The surface this nanobody covers is a patch of strands and loops on a cupin domain protein from Pseudomonadota, annotated as an (S)-ureidoglycine aminohydrolase. Leucines, a methionine and aromatic rings lie there among charged side chains. Every complex described here is a model, and every binding outcome is a prediction drawn from those models, with nothing measured.

Target sequence: MTIQKFADVTTAELPSLDLPGIDALMKDFATQGTSGAPITFGMFRMSSGEPLAYDYEFDEYKLVLEGEIDVKDESGTTTTFTTGDVIQFAKGDKVVFSSASTGLAFYVAQR

Starting nanobody: DVQLQASGGGSVQAGGSLRLSCVASQNLFSNYVVGWYRQVPGSQRERVALIYSSRTYYAGSVEGRFTISRDNAKNSIYLQMNNLKPEDSAVYYCRAALGSDYWGQGTQVTVSS

The predicted pose of the binder on its target:
Amino acid sequence: MTIQKFADVTTAELPSLDLPGIDALMKDFATQGTSGAPITFGMFRMSSGEPLAYDYEFDEYKLVLEGEIDVKDESGTTTTFTTGDVIQFAKGDKVVFSSASTGLAFYVAQR
Amino acid sequence: DVQLQASGGGSVQAGGSLRLSCVASQNLFSNYVVGWYRQVPGSQRERVALIYSSRTYYAGSVEGRFTISRDNAKNSIYLQMNNLKPEDSAVYYCRAALGSDYWGQGTQVTVSS
Repeated sequence: MTIQKFADVTTAELPSLDLPGIDALMKDFATQGTSGAPITFGMFRMSSGEPLAYDYEFDEYKLVLEGEIDVKDESGTTTTFTTGDVIQFAKGDKVVFSSASTGLAFYVAQR
Repeated sequence: DVQLQASGGGSVQAGGSLRLSCVASQNLFSNYVVGWYRQVPGSQRERVALIYSSRTYYAGSVEGRFTISRDNAKNSIYLQMNNLKPEDSAVYYCRAALGSDYWGQGTQVTVSS
């Protein structure tokens, strides 16, 4: 096994999801463990605009690095996550992402 | 890696129909942004139709004439193109994206007057 550095991921330019009205940026940086148990990390930015519905078909953690990300669950409850907060998502979760301003998160997902 | 194979292009007279297909090499999660783009020589690729989860988006120039759909059991994305016009002539590319972009090789659509 080889240690690998991924430099400057928190400041990298992130591509748009290219969904009209939705200001969401997302980039996977690397995937390992492709046989049986893949794990992917990346960066996600949610900004003000139309909310982004997201159906989890995998487990994921997000760590908010700056700003705020709002997550509405299936009960209709919205929770705001800010710098230093971790969000846990389980396979089968249906959520809606939004932000009153902008929020940046590091994520690691089983996919 | 996701590999995409597009097909179904061809030549048709104005007013005709074509159905494009795009088969993915593996399961596309519902949160992949999938869709069709088109390009004429000398121009940038333009967004034609997208499907994300259960929502669809269409370029104004094709709305009402084109229908995008997906069949997750077949790892496939379709574009039904009706009432085709000469300005619809282009190479059509399918795209699937979830943090990474994957593109098909393209399929030519030619609509004659």

Residues are numbered straight along each chain, not by an antibody scheme. Mutations are always in the binder, and each variant is built on the current lead, initially the starting design.

Q: Binder G99, in CDR3, forms a backbone-to-backbone hydrogen bond with target D28, which its neighbor S100 only grazes. True or false: G99M with S100D would favor binding.

A: False; the pair is predicted to weaken it. The nanobody shifts, M99 rests against target D28 and bonds through its backbone to target K27 instead, and D100 just reaches K27. Binder F29 loses target E57, F58 and R111. Disrupting the backbone pairing may be the cost, though either mutation could be responsible.

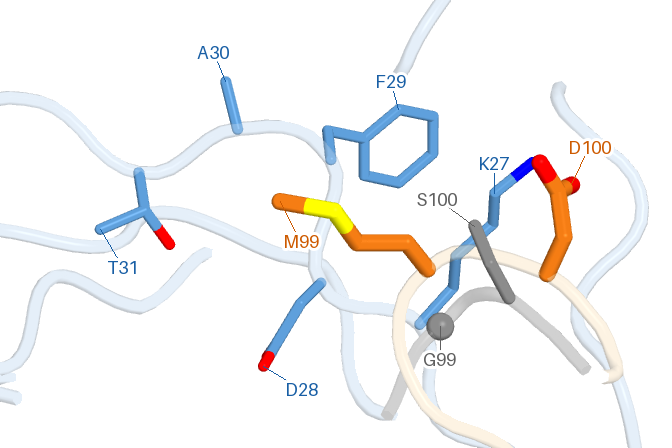
G99M and S100D near target K27 and D28, with the old binder laid onto the new pose, old side chains in gray, new ones in orange and target residues in blue. In every panel, a dashed line is a polar contact in that particular model; the description keeps to bonds found in a majority of the models.

Q: Thinking about G99T alone, at the glycine paired with target D28. Worth it?

A: Not for binding; little change is expected, and the lead stays. T99 keeps the backbone bond, adds another hydrogen bond to D28 and meets target M26. Binder N31, however, loses its bond to target Y54, and binder L98 leaves target R111. The gains and losses may cancel.

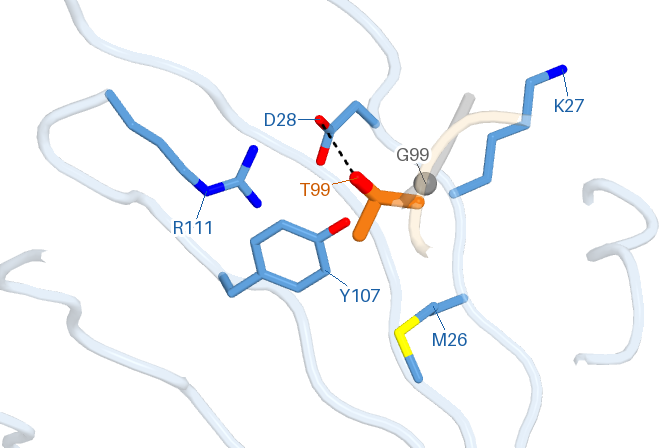
G99T beside target M26, K27 and D28.

Q: Binder S100 sits at the fringe of target D28. I'm curious: does S100A leave the target bound more firmly?

A: No, about as firmly in the prediction, so serine stays. Alanine brushes D28 just as lightly, suggesting that the hydroxyl contributes little.

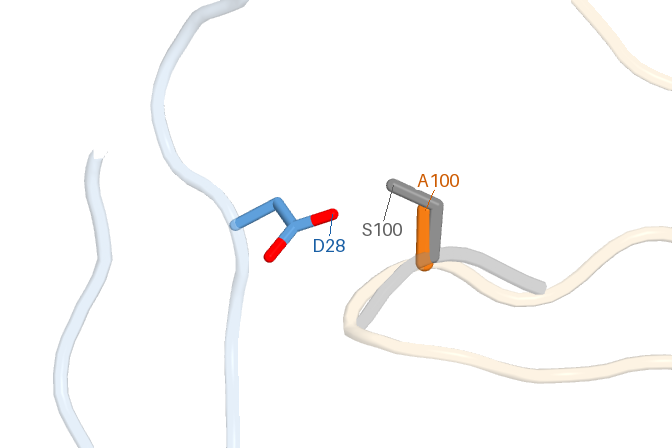
S100A next to target D28.

Q: Binder V33, in CDR1, lies against target L19. If we swap in V33I, does the binder hold on any differently?

A: Yes, it is predicted to hold on better, and this becomes the current lead. I33 reaches both L17 and L19 in the target loop, while binder Y52 picks up target P20 and I22 and lets go of target L52. Isoleucine keeps valine's branched shape and adds one carbon, which probably fills the space beside the two leucines more completely.

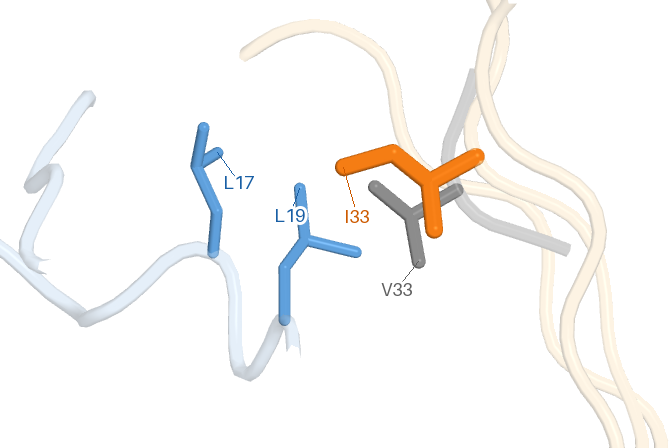
V33I with target L17 and L19.

Q: Binder N31 hydrogen-bonds to target Y54 and the backbone of target D55, while binder L98 leans on target R111. Would N31I with L98F be expected to bind less well than the current lead?

A: No; better binding is predicted, and both mutations carry forward. F98 nestles among target M26, Y54, F58 and R111. I31 also meets F58 and bonds to Y54 through its backbone. Binder R95 gains a salt bridge to target D18, while binder S30 loses its bonds to target E57. Covering the aromatic patch with nonpolar side chains plausibly outweighs the lost hydrogen bonds, but the credit cannot be divided.

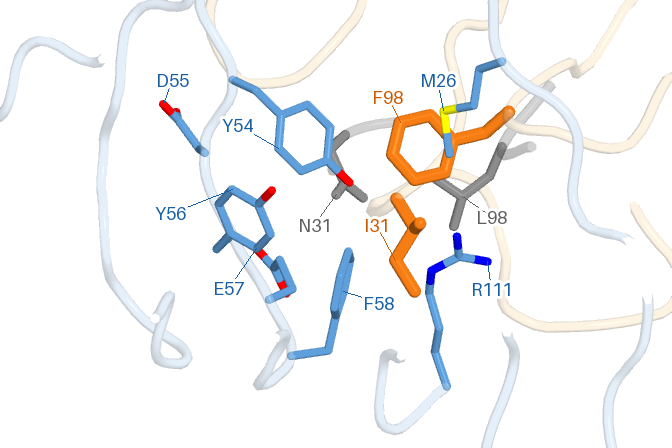
N31I and L98F around target M26, Y54, F58 and R111.

Q: Binder I33 covers target L17 and L19, and binder R95, in CDR3, pairs with target D18. True or false: I33T with R95L would favor binding over the current lead.

A: False; predicted binding falls sharply. The pose moves, T33 only skims L17, and L95 finds no lasting partner. The variant gives up nonpolar packing and a charge pair on the same target loop, and either loss could matter.

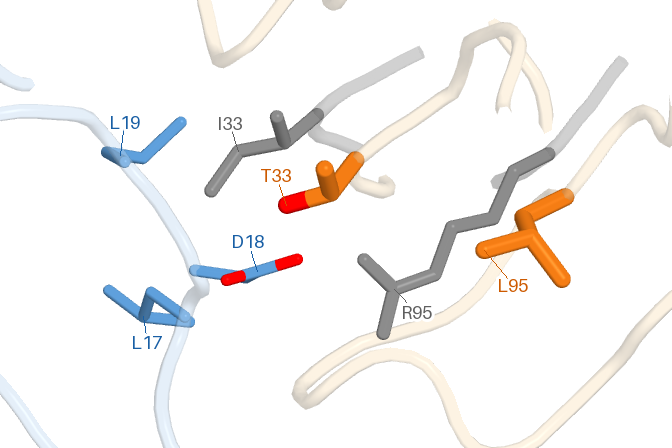
I33T and R95L by target L17, D18 and L19.

Q: Thinking about R95N with G99N, replacing the binder's arginine at target D18 and its glycine at target D28. Worth it?

A: Probably not; binding is predicted to drop a long way. Neither asparagine keeps a stable contact, the nanobody repositions, and binder F98 loses target Y54 and F58. Two polar anchors vanish together, which likely unsettles the packing, though their shares are unknown.

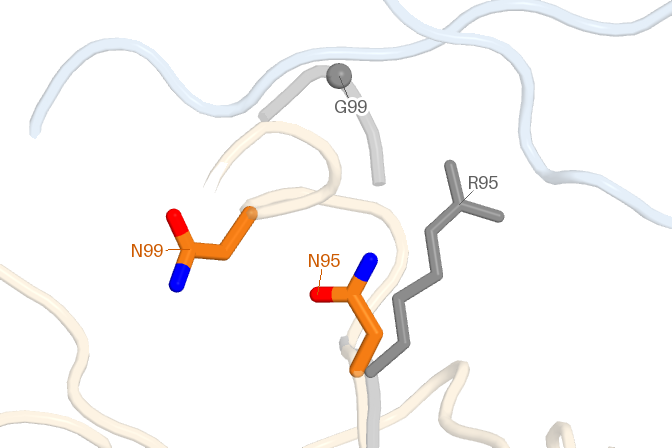
R95N and G99N, with the old binder laid onto the new pose and no target residue close enough to draw.

Q: Binder A97, in CDR3, has no consistent contact with the target. I'm curious whether A97V leaves the target bound more firmly.

A: Yes, more firmly according to the model, making this the current lead. V97 lightly touches target S16 and L17, and binder framework residue R47 gains a hydrogen bond to the backbone of target D18. Such small changes explain the gain only partly; valine may fill a gap or steady CDR3.

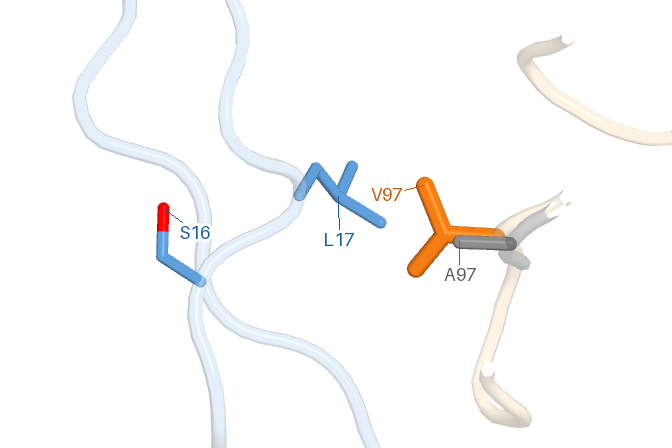
A97V near target S16 and L17.

Q: Binder G99 still pairs with the backbone of target D28. If we swap in G99D, does the binder hold on any differently?

A: Yes, it is predicted to lose much of its hold. D99 bonds through its backbone to target K27 instead, the pose shifts, and binder I31 loses its bond to target Y54. Placing one negative charge beside another at D28 may help break the pairing.

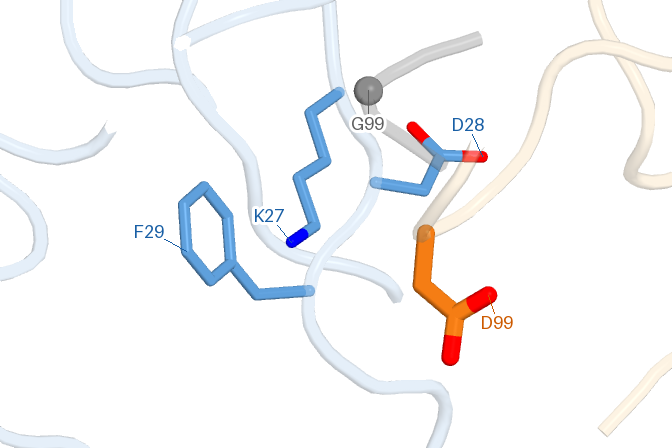
G99D near target K27, D28 and F29, with the old binder laid onto the new pose.

Q: Would G99W, at that same glycine opposite target D28, be expected to bind less well than the current lead?

A: Yes, far weaker binding is predicted. The model cannot place this variant reliably, so there are no contacts to interpret. Tryptophan may simply be too bulky where the backbones meet, although the smaller threonine fit in an earlier design.

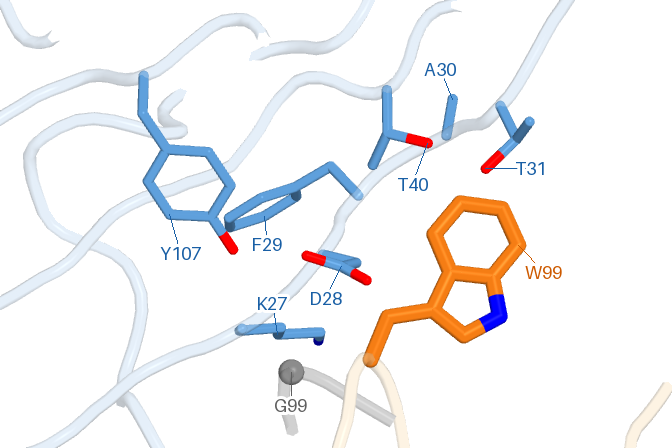
G99W near target K27, D28 and Y107, with the variant laid onto the earlier design's pose.

Q: Binder Y52, in CDR2, rests on target L19, and binder F98 sits among target M26, Y54, F58 and R111. True or false: Y52W with F98Y would favor binding.

A: False; it would strongly disfavor binding in the model. W52 spreads across target L17, L19, L52 and Y54 and bonds to the backbone of target A53. Y98, though, leaves the phenylalanine's site and merely brushes target T31. Its hydroxyl may fit poorly there, or the tryptophan may crowd it out by taking up room at Y54.

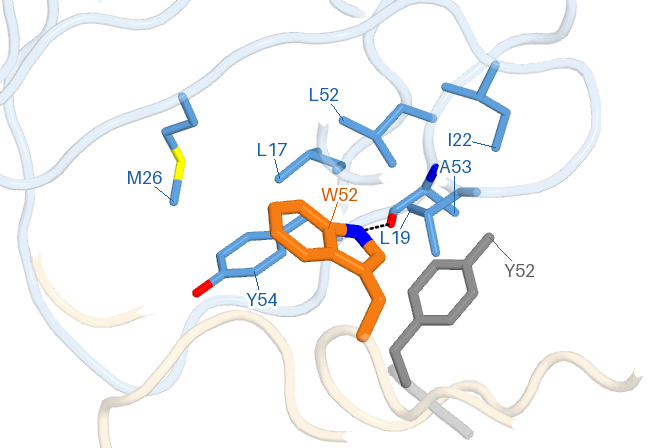
Y52W among target L17, L19, L52, A53 and Y54.

Q: Thinking about F98V alone, at the binder ring that contacts target M26, Y54, F58 and R111. Worth it?

A: Probably not; a steep fall in binding is predicted. V98 makes no sustained contact, and binder I31 loses its bond to target Y54 and its packing against target F58. Valine seems too short to reach the patch, and the ring probably supports its CDR1 neighbor too.

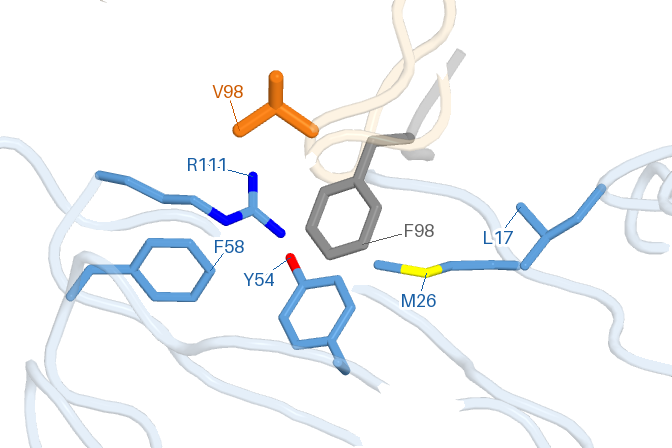
F98V with target M26, Y54, F58 and R111.

Q: Binder I33 lies across target L17 and L19. I'm curious whether its isomer, through I33L, leaves the target bound more firmly.

A: No, much less firmly by prediction. L33 touches the same two leucines, and the only contact lost is between binder S53 and target D55. That hardly explains so large a drop. Leucine branches farther from the backbone, so shape may be the issue.

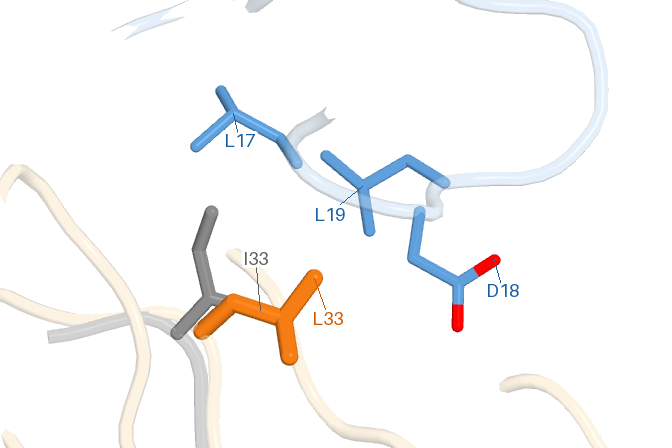
I33L beside target L17, D18 and L19.

Q: Binder S30 grazes target E57, while binder I33 covers target L17 and L19. If we swap in S30T with I33G, does the binder hold on any differently?

A: Yes, its computed hold is far weaker. Neither new residue stays in touch with the target, binder I31 loses its bond to target Y54, and binder F98 loses target M26. The gap left by glycine is the likelier cause, but S30T is not tested separately.

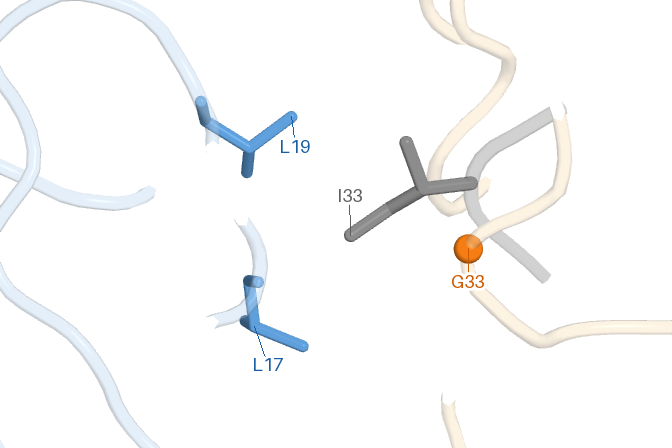
I33G facing target L17 and L19.

Q: Would I33N, again at the binder residue covering target L17 and L19, be expected to bind less well than the current lead?

A: Yes, weaker binding is predicted. N33 keeps L19 but loses L17, and new contacts from binder L50 and Y52 to target P20 do not make up the difference. A polar amide is probably a poor partner for leucines, though the contacts leave unclear why it costs less than I33L.

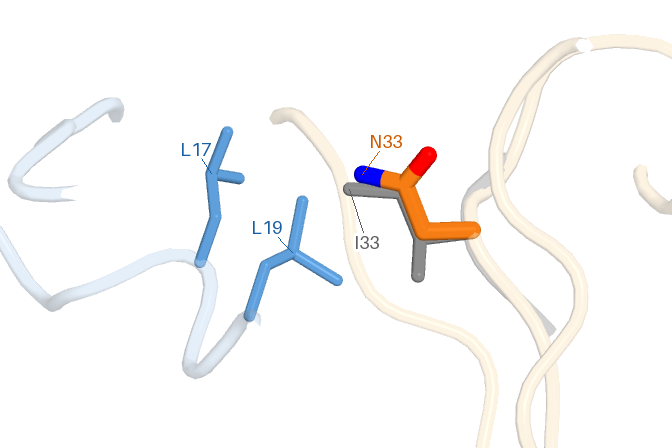
I33N alongside target L17 and L19.

Q: Binder I31 bonds to target Y54 through its backbone and lies against target F58 and R111. Binder F98 touches those three and target M26. True or false: I31L with F98M would favor binding.

A: False; a large loss is predicted. M98 reaches the same target residues as phenylalanine, and L31 keeps Y54 and F58 while trading R111 for target E57. Binder R47 loses its bond to the backbone of target D18. These modest changes do not account for the drop; flexible methionine may fit less snugly than a flat ring, or leucine may be the wrong shape.

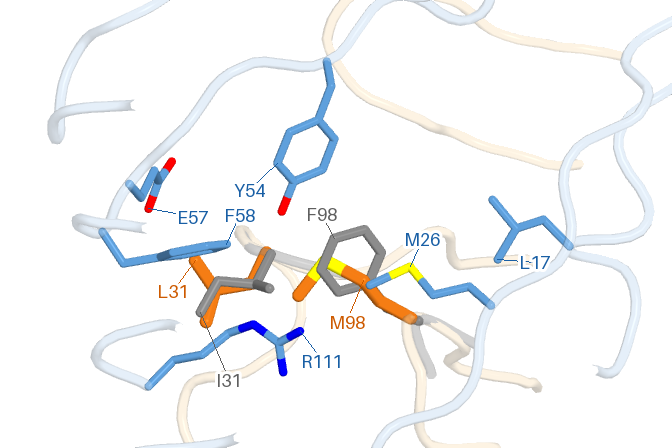
I31L and F98M around target M26, Y54, E57, F58 and R111.

The best design overall carries N31I, V33I, A97V and L98F. Its modeled interface is confident, and its predicted binding is far better than that of the start.

Final nanobody: DVQLQASGGGSVQAGGSLRLSCVASQNLFSIYIVGWYRQVPGSQRERVALIYSSRTYYAGSVEGRFTISRDNAKNSIYLQMNNLKPEDSAVYYCRAVFGSDYWGQGTQVTVSS

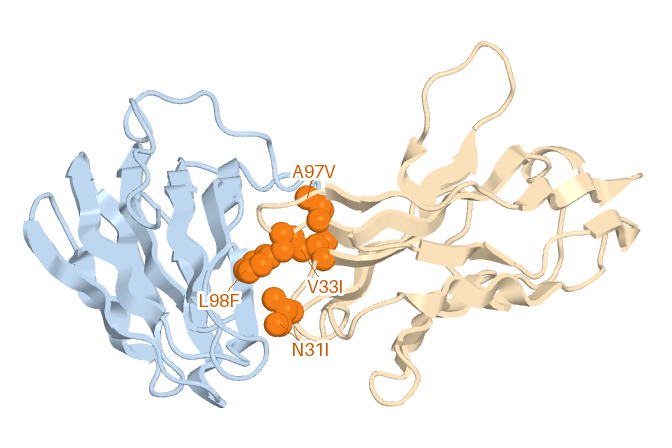
The final complex, with the target in pale blue, the binder in pale orange and the side chains that differ from the start as orange spheres.

For this target, the predictions favor closely fitted nonpolar side chains in two places. Phenylalanine at binder position 98, partnered by isoleucine at 31, covers the patch formed by target M26, Y54, F58 and R111. Isoleucine at binder position 33 covers target L17 and L19, with valine at 97 close by and binder Y52 and Y57 resting on target L19 and P20.

Polar contacts frame that packing. In the best model, target D18 takes salt bridges from binder R47 and R95 and a hydrogen bond from binder Y37, although none is tested alone. Binder S53 bonds to the backbone of target D55. Binder position 99 should preserve its backbone pairing with target D28, as glycine does and threonine did in the starting design, while position 100 accepts serine or alanine.

The predictions argue against tryptophan or aspartate at binder position 99, shrinking 98 to valine, and leucine or asparagine at 33. Both variants that remove binder R95 also fare badly, each alongside another mutation. Even a similar side chain touching the same target residues can be predicted to bind much worse, so shape appears to matter here as well as hydrophobicity.